# Nanobody variants against ribosomal protein uS10

The target was eukaryotic uS10, a protein of the small ribosomal subunit.

Target sequence: MDAKDGKEELQSAQVHRIRITLTSKNVRSLEKVCADLIKGAKDKNLPVKGPVRMPTKVLSLTTRKTPCGEGSKTWDRYRLRLHKRLIDLQSPAETVKQITSISIEPEVEVEVTVAK

Starting nanobody (VHH) sequence: QVQLQESGGGLVQAGGSLRLSCAASGRVSGIYEAGWYRQAPGKEREFVATIDFLGITNYADSVKGRFTISRDNAKNTVYLQMNSLKPEDTAVYYCAAFIETDSDDPDIEYILRLYWGQGTQVTVSS

The two are predicted to dock like this:
């Protein structure tokens, strides 16, 4: 009955633990991409957890308000907030790649880590 | 570090053609899935075309038959050939690619990271 052993190899080796890390300065865009990814995973009946909110990173930048010229003798300080989310799922790597082909915001960085 | 650099945008008359290029530079072990997206002023971004690591392509209905995505793995470059251009094709075109990198962590098989280009303006006049 099991004359084509190649099919069983395909099934047993392909499910990975996958962590998707999303980072953005734009919270609205970040939440949209997270929702799209989770919907995609659920549509494919993949086990998914998240999004988990990670601590926000604050970056400071100090610059002059204007170039050397009229108008400015002060420094500006800008604070950039980077919001981070984690989504964990289990799937074949090809399925994750299909999910990531959905609408993606330019301000959102996506990193997919595939565990052994 | 990895960067995606788009080129080939510009102004063209309706019915004309343009070829966009997207070159990946830096430490690139492989381009997995790559694609083109576009955004017109005041509109949400929209999918245009993708090509996966097997060479399988997918197109938005609005560009089928007119646009062709391709890749040159030796040059780490993805192309979008745009023919029969219409004014409604006017937009900023963005290249996006998932690029594989190795990990120093022995528990990690590999990492795919999404990179975006800066965008290139395509303007189609009537």
């Amino acid at each position: 009955m099991d004359a084509k052993d190649g099919k069983e190899e395909l099934q047993s080796a392909q499910v990975h633990r996958i962590r998707i890390t999303l980072t953005s300065k734009n919270v609205r865009s970040l939440e949209k991409v997270c929702a799209d990814l989770i919907k995609g995973a659920k549509d494919k009946n993949l086990p998914v957890k998240g999004p988990v909110r990670m601590p926000t990173k604050v970056l400071s930048l100090t610059t002059r308000k204007t170039p050397c010229g009229e108008g400015s003798k002060t420094w500006d300080r800008y604070r950039l907030r980077l919001h981070k989310r984690l989504i964990d799922l289990q799937s074949p790597a090809e399925t994750v790649k299909q999910i990531t082909s959905i609408s993606i915001e330019p301000e959102v960085e996506v990193e997919v880590t595939v565990a052994k | 570090q990895v960067q995606l650099q788009e080129s080939g945008g510009g102004l063209v008359q309706a019915g004309g053609s343009l070829r966009l290029s997207c070159a990946a530079s830096g430490r690139v072990s492989g381009i997995y899935e790559a694609g083109w997206y576009r955004q017109a002023p005041g509109k949400e971004r929209e999918f245009v075309a993708t090509i996966d690591f097997l060479g399988i392509t997918n197109y938005a209905d609005s560009v089928k038959g007119r646009f062709t995505i391709s890749r040159d793995n030796a040059k780490n470059t993805v192309y979008l050939q745009m023919n029969s251009l219409k004014p409604e094709d006017t937009a900023v075109y963005y290249c996006a690619a998932f690029i594989e990198t190795d990990s120093d962590d022995p528990d990690i098989e590999y990492i795919l990271r999404l990179y975006w280009g800066q965008g290139t303006q395509v303007t189609v006049s009537s």

The site on the target comprised a helix face (Ala93 to Ser101), a loop (Ser103 to Val108) and a strand (Val110 to Ala115) followed by Lys116. Numbering runs sequentially along each chain and follows no antibody scheme. Below, residues belong to the binder unless marked as the target's. All structures and binding effects were computed and would need experimental confirmation. Each mutant was compared with the template, the best design up to that point.

## 1. Glu109 to Gln

The main finding for Glu109 to Gln, in CDR3, was that it left the predicted interaction about the same. The change removed a negative charge while preserving size. Neither the starting design nor the mutant could be placed reliably on the target, so no contacts could be compared.

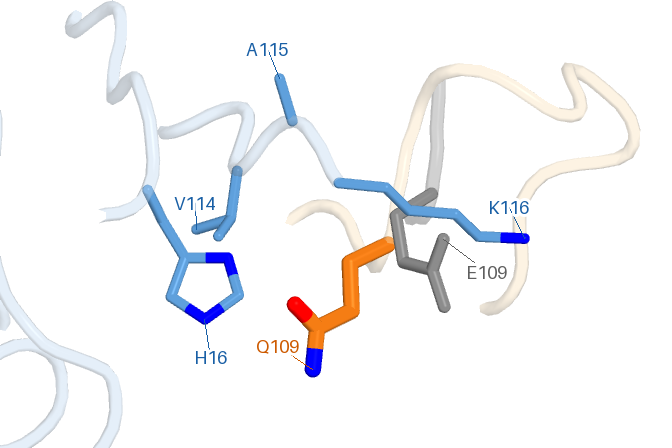
Glu109 to Gln, with the old side chain in gray, the new one in orange, and target His16, Val114, Ala115 and Lys116 in blue. Only one of the repeated predictions is pictured each time, with dashes for its possible hydrogen bonds; only those that persist from model to model count as bonds in the text.

## 2. Phe98 to Gln and Ile108 to His

Relative to the template, the mutant with Phe98 to Gln and Ile108 to His was predicted to bind worse. Both changes made hydrophobic CDR3 positions more polar. The binding geometry remained uncertain, leaving the decline unexplained, and the starting design stayed as the template.

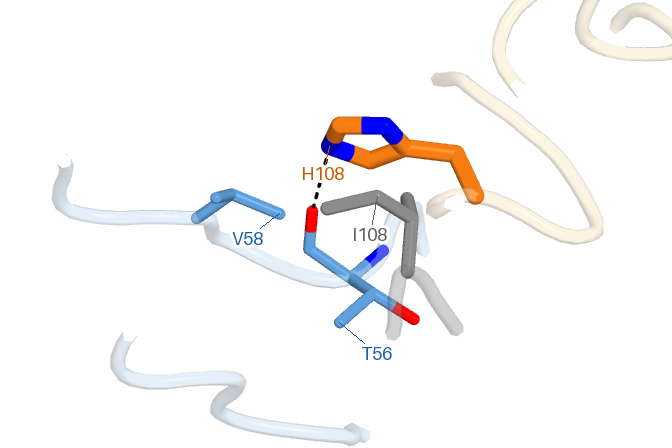
Ile108 to His, with the old binder overlaid on the new pose and target Thr56 and Val58 drawn.

## 3. Glu33 to Thr and Tyr110 to Arg

What Glu33 to Thr and Tyr110 to Arg did to predicted binding was improve it greatly, and this mutant became the template. A well-defined complex now emerged. Thr33, in CDR1, lay against target Thr100 and Ser101, hydrogen bonding to the former and to the backbone of the latter. Arg110, in CDR3, rested on target Val114 and paired with its backbone.

A small hydroxyl side chain plausibly suited the helix better than a longer, charged glutamate, although this mutant could not separate the two changes.

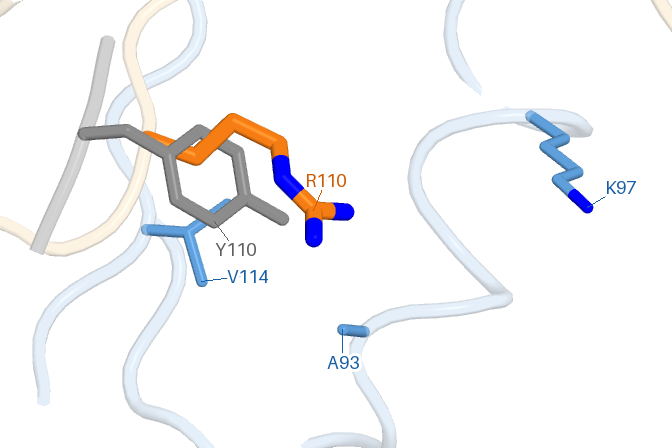
Tyr110 to Arg, with target Ala93, Lys97 and Val114.

## 4. Ile108 to Tyr and Leu112 to Arg

Carrying Ile108 to Tyr and Leu112 to Arg in CDR3, the binder was predicted to bind far worse than the template. Tyr108 kept the contact with target Thr113 and added target Ala115. Arg112 retained the backbone pairing with target Val112, but traded leucine's contact with target Val96 for a hydrogen bond to target Thr100.

Despite new contacts elsewhere, Tyr32 and Thr33 both lost their hold on that threonine. A long, charged residue between the target's helix and strand may have displaced CDR1, but neither change was tested alone.

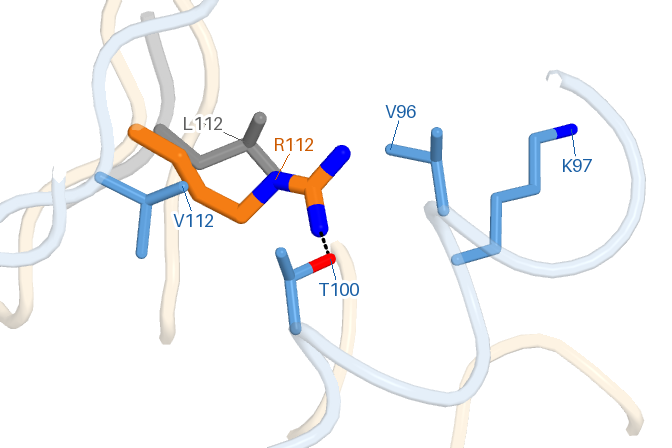
Leu112 to Arg, with target Val96, Lys97, Thr100 and Val112.

## 5. Thr33 to Gly and Arg110 to Phe

All told, the mutant with Thr33 to Gly and Arg110 to Phe was expected to bind more weakly. Glycine gave up threonine's hydrogen bonds and only grazed target Ser101. Phe110 kept the contacts with target Val114 and also reached target Ala93 and Lys97. The added nonpolar contact may have been too little to offset the loss at position 33, though neighboring contacts shifted as well.

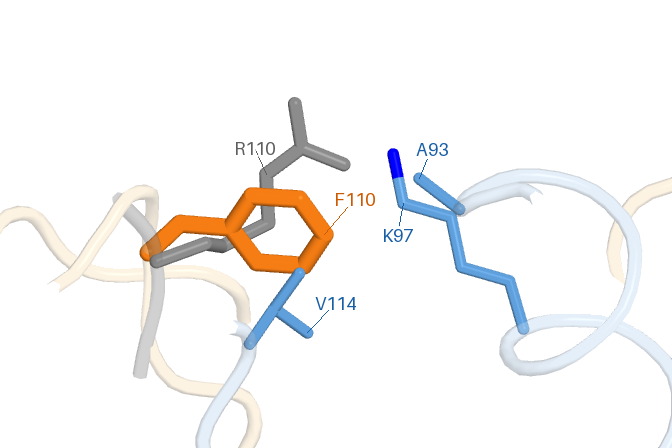
Arg110 to Phe, with target Ala93, Lys97 and Val114.

## 6. Leu112 to Val

The point to note about Leu112 to Val was that it strengthened the predicted interaction, and the change was carried forward. Valine maintained the backbone hydrogen bond with target Val112 but, in this model, lacked leucine's contact with target Val96. The contacts therefore did not explain the gain. One possibility is that valine, compact and branched at the beta carbon, favored the extended backbone needed to pair with the target strand.

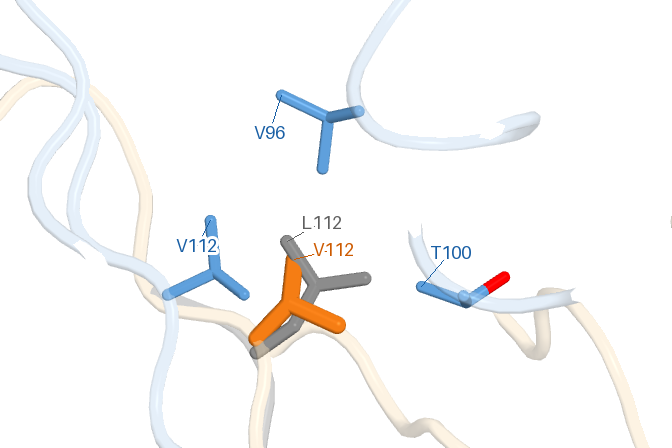
Leu112 to Val, with target Val96, Thr100 and Val112.

## 7. Arg110 to Tyr

Compared with the template, Arg110 to Tyr gave about the same predicted binding, and arginine was retained. The restored tyrosine made the same packing and backbone contacts with target Val114. Some CDR1 contacts, including the Thr33 hydrogen bond to target Thr100, disappeared without evident cost. This tolerance suggested that Glu33 to Thr had supplied most of the gain in mutant 3.

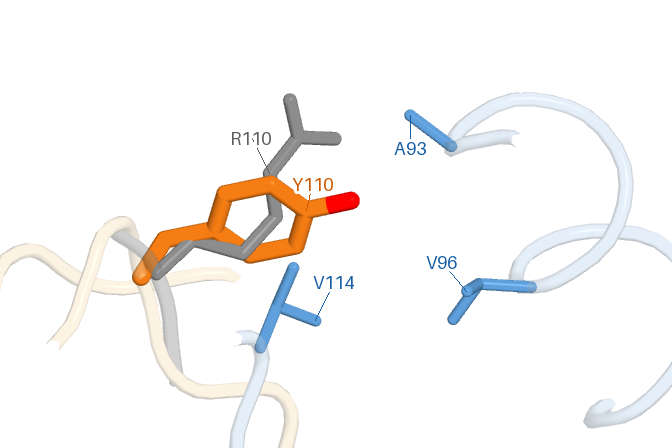
Arg110 to Tyr, with target Ala93, Val96 and Val114.

## 8. Phe98 to Leu

The effect of Phe98 to Leu on computed binding was essentially nil, and the template kept phenylalanine. The ring had spanned target Thr100, Ser103, Ile104 and Val110, whereas the smaller leucine reached only target Thr100 and Val110. CDR1 also lost some helix contacts. New contacts from Phe53 to target Gln98 and from Val112 to target Val112 may have compensated.

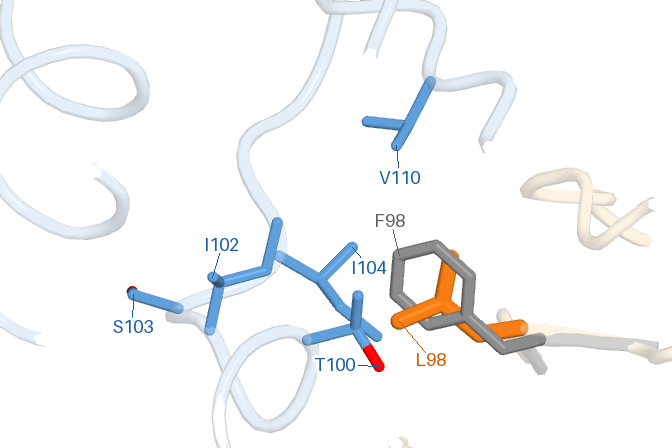
Phe98 to Leu, with target Thr100, Ile102, Ser103, Ile104 and Val110.

## 9. Phe53 to Ile and Val112 to Leu

With Phe53 to Ile and Val112 to Leu, the binder was predicted to bind far worse than the template. Ile53, in CDR2, lay against target Lys97 as phenylalanine had. Leu112 kept its backbone bond to target Val112 and added packing there, while Tyr32 lost contact with target Val96.

These small differences did not account for so large a drop. Reversing the favorable change of mutant 6 probably contributed, and losing the flat ring beside the lysine may have added to it.

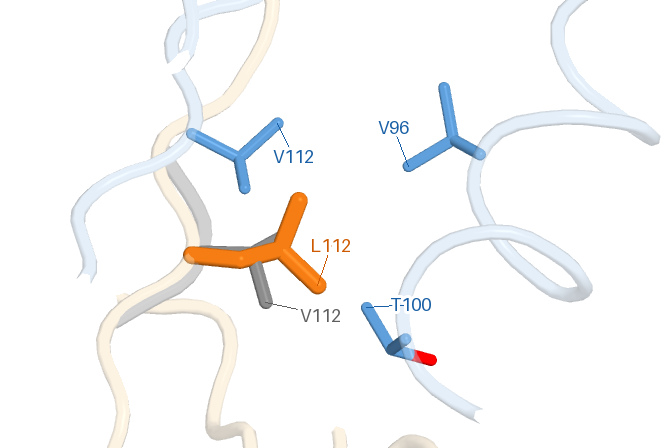
Val112 to Leu, with target Val96, Thr100 and Val112.

## 10. Asp107 to Thr and Arg113 to Lys

Overall, the CDR3 mutant with Asp107 to Thr and Arg113 to Lys was predicted to bind much as the template did, and it was not adopted. Position 107 bonded to target Lys116 through the backbone, which threonine could do equally well. Lys113 lost arginine's salt bridge to target Glu111 and made only glancing contact with the strand, suggesting that this charge pair was dispensable.

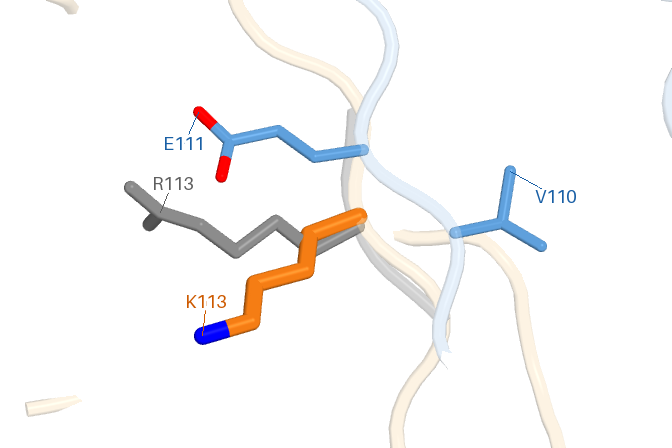
Arg113 to Lys, with target Val110 and Glu111.

## 11. Leu54 to Asp

The main result for Leu54 to Asp was a stronger predicted interaction, and this mutant became the template. Leu54, in CDR2, had made no consistent contact with the target. Aspartate formed a salt bridge with target Lys97, on the helix. The gain probably came from giving the lysine's positive tip a partner, complementing the packing that Phe53 already provided.

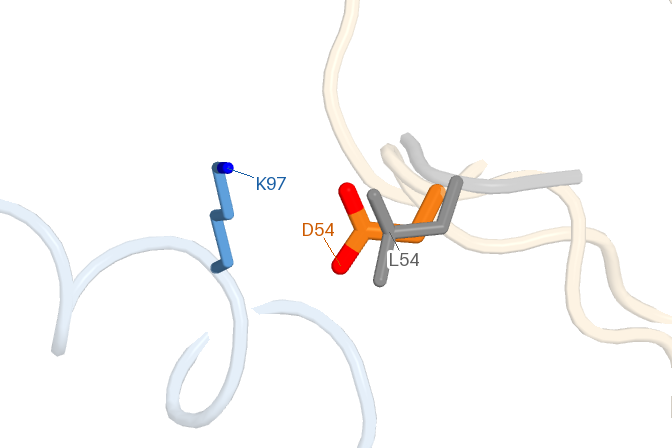
Leu54 to Asp, with target Lys97.

## 12. Phe53 to Leu and Phe98 to Glu

Relative to the template, Phe53 to Leu with Phe98 to Glu gave far worse predicted binding. Leu53 still touched target Lys97. Glu98 stayed against target Ile104 and hydrogen bonded to the backbone of target Ile102, but lost the ring's contacts with target Thr100, Ser103 and Val110. Thr33 also lost its hydrogen bonds to target Thr100.

Placing a carboxylate on a largely nonpolar patch was a likely penalty, although a contribution from position 53 could not be excluded.

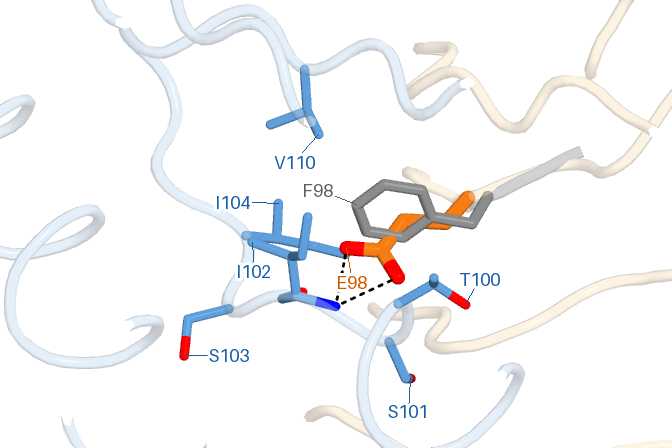
Phe98 to Glu, with target Thr100 to Ile104 and target Val110.

## 13. Val112 to Trp

What Val112 to Trp did to modelled binding was reduce it. In the current template, valine touched target Val96 and paired with the backbone of target Val112. Tryptophan kept both interactions and spread onto target Lys97, Val112 and Val114.

However, Tyr32 lost contact with target Val96 and Thr100, Thr33 lost its backbone bond to target Thr100, and Arg110 came close to the like charge of target Lys97. The bulky ring appeared to gain its contacts at its neighbors' expense.

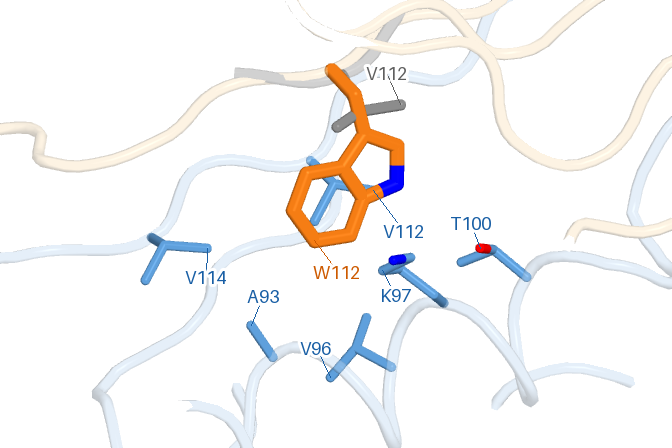
Val112 to Trp, with target Ala93, Val96, Lys97, Thr100, Val112 and Val114.

## 14. Arg110 to Phe and Val112 to Leu

Bearing Arg110 to Phe and Val112 to Leu, the binder was expected to bind worse than the template. Both positions kept their partners, target Val114 for Phe110 and target Val96 and Val112 for Leu112. Tyr32 lost its contact with target Val96. The outcome agreed with the earlier preference for valine over leucine, though the effect of Phe110 was not isolated.

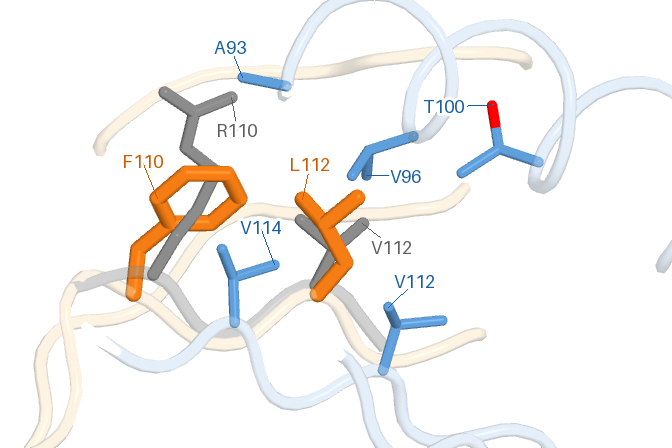
Val112 to Leu and Arg110 to Phe, with target Ala93, Val96, Thr100, Val112 and Val114.

## 15. Asp54 to Ser

On balance, the Asp54 to Ser mutant was predicted to bind more weakly. Serine lost the salt bridge with target Lys97 and found no stable partner. Contacts from Thr33 to target Thr100 and from framework Tyr37 to target Pro106 were also lost. Since both leucine and serine fell short of aspartate, the negative charge seemed to matter more than polarity alone.

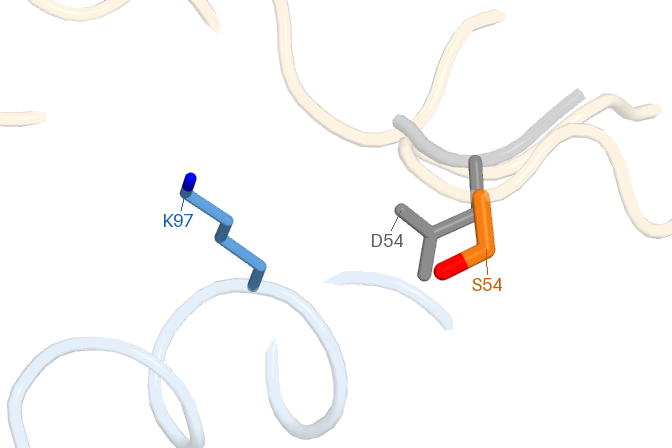
Asp54 to Ser, with target Lys97.

## 16. Glu109 to Asn and Leu114 to Val

The key observation for Glu109 to Asn with Leu114 to Val, both in CDR3, was a weaker predicted interaction. Asn109 preserved the backbone bond to target Val114 and the contact with target Lys116. Val114, like leucine, touched target Ile104 and Val110 and paired with the latter's backbone.

These local contacts offered little explanation. Farther away, Thr33 lost its backbone bond to target Thr100 and its contacts with target Ser101, so the binder may have sat differently against the helix.

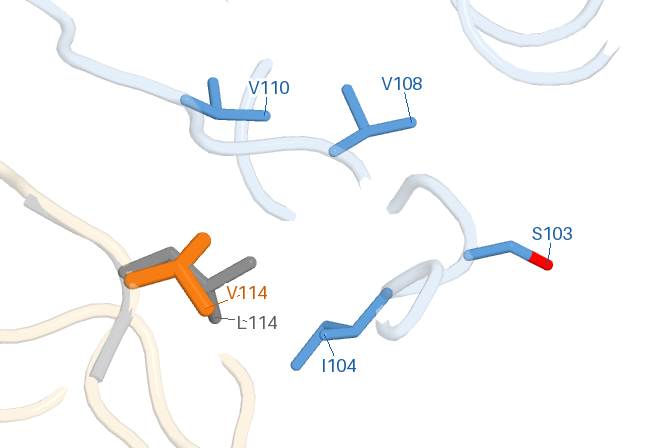
Leu114 to Val, with target Ser103, Ile104, Val108 and Val110.

## 17. Phe98 to Leu on the Asp54 template

Against the template that now held Asp54, Phe98 to Leu was predicted to bind worse. Leucine again failed to reach target Ser103 and Ile104, and Tyr32 and Thr33 lost contacts with target Thr100. The same change had been neutral in mutant 8, where Phe53 gained a contact that did not appear here. Tolerance of the smaller side chain thus seemed to depend on the surrounding interface.

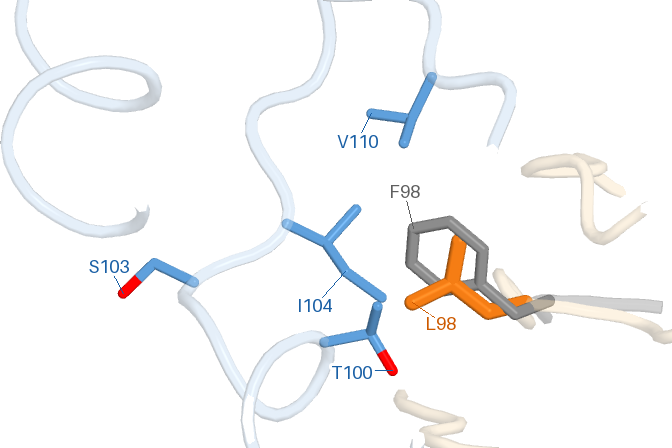
Phe98 to Leu, with target Thr100, Ser103, Ile104 and Val110.

## Final design and target preferences

Mutant 11 ranked highest, with a confidently modelled interface and far better predicted binding than the starting design. It carried Glu33 to Thr, Leu54 to Asp, Tyr110 to Arg and Leu112 to Val.

Final sequence: QVQLQESGGGLVQAGGSLRLSCAASGRVSGIYTAGWYRQAPGKEREFVATIDFDGITNYADSVKGRFTISRDNAKNTVYLQMNSLKPEDTAVYYCAAFIETDSDDPDIERIVRLYWGQGTQVTVSS

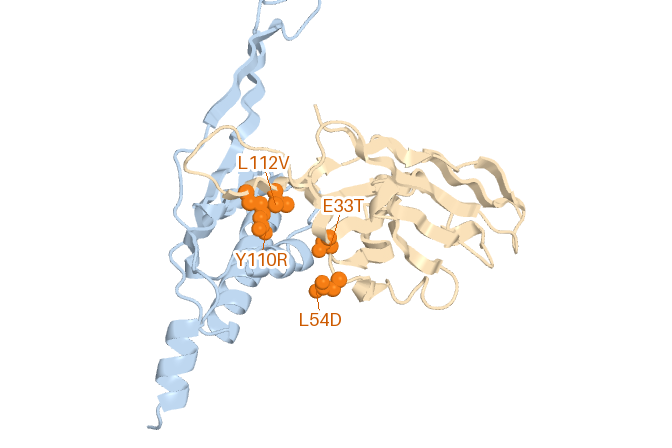
The final complex, with the target in pale blue, the binder in pale orange and the side chains that differ from the start as orange spheres.

Along the target strand, the predictions favored a CDR3 that paired backbone to backbone, with a compact valine at position 112. Side chains at positions 107, 110 and 113 had some latitude. Along the target helix, they favored a small hydrogen-bonding threonine at position 33, flanked by Tyr32, and a negative charge at position 54 facing target Lys97. A large hydrophobic residue at position 98, preferably phenylalanine, bridged the target's helix, loop and strand, while Leu114 and framework Tyr37, Arg45 and Trp116 covered the patch around target Ile104 and Pro106.

The predictions disfavored larger residues at position 112 and uncharged ones at position 54. On the less direct evidence of paired changes, they also disfavored glutamate or glycine at position 33, polar residues at position 98, and replacement of Phe53 or Leu114.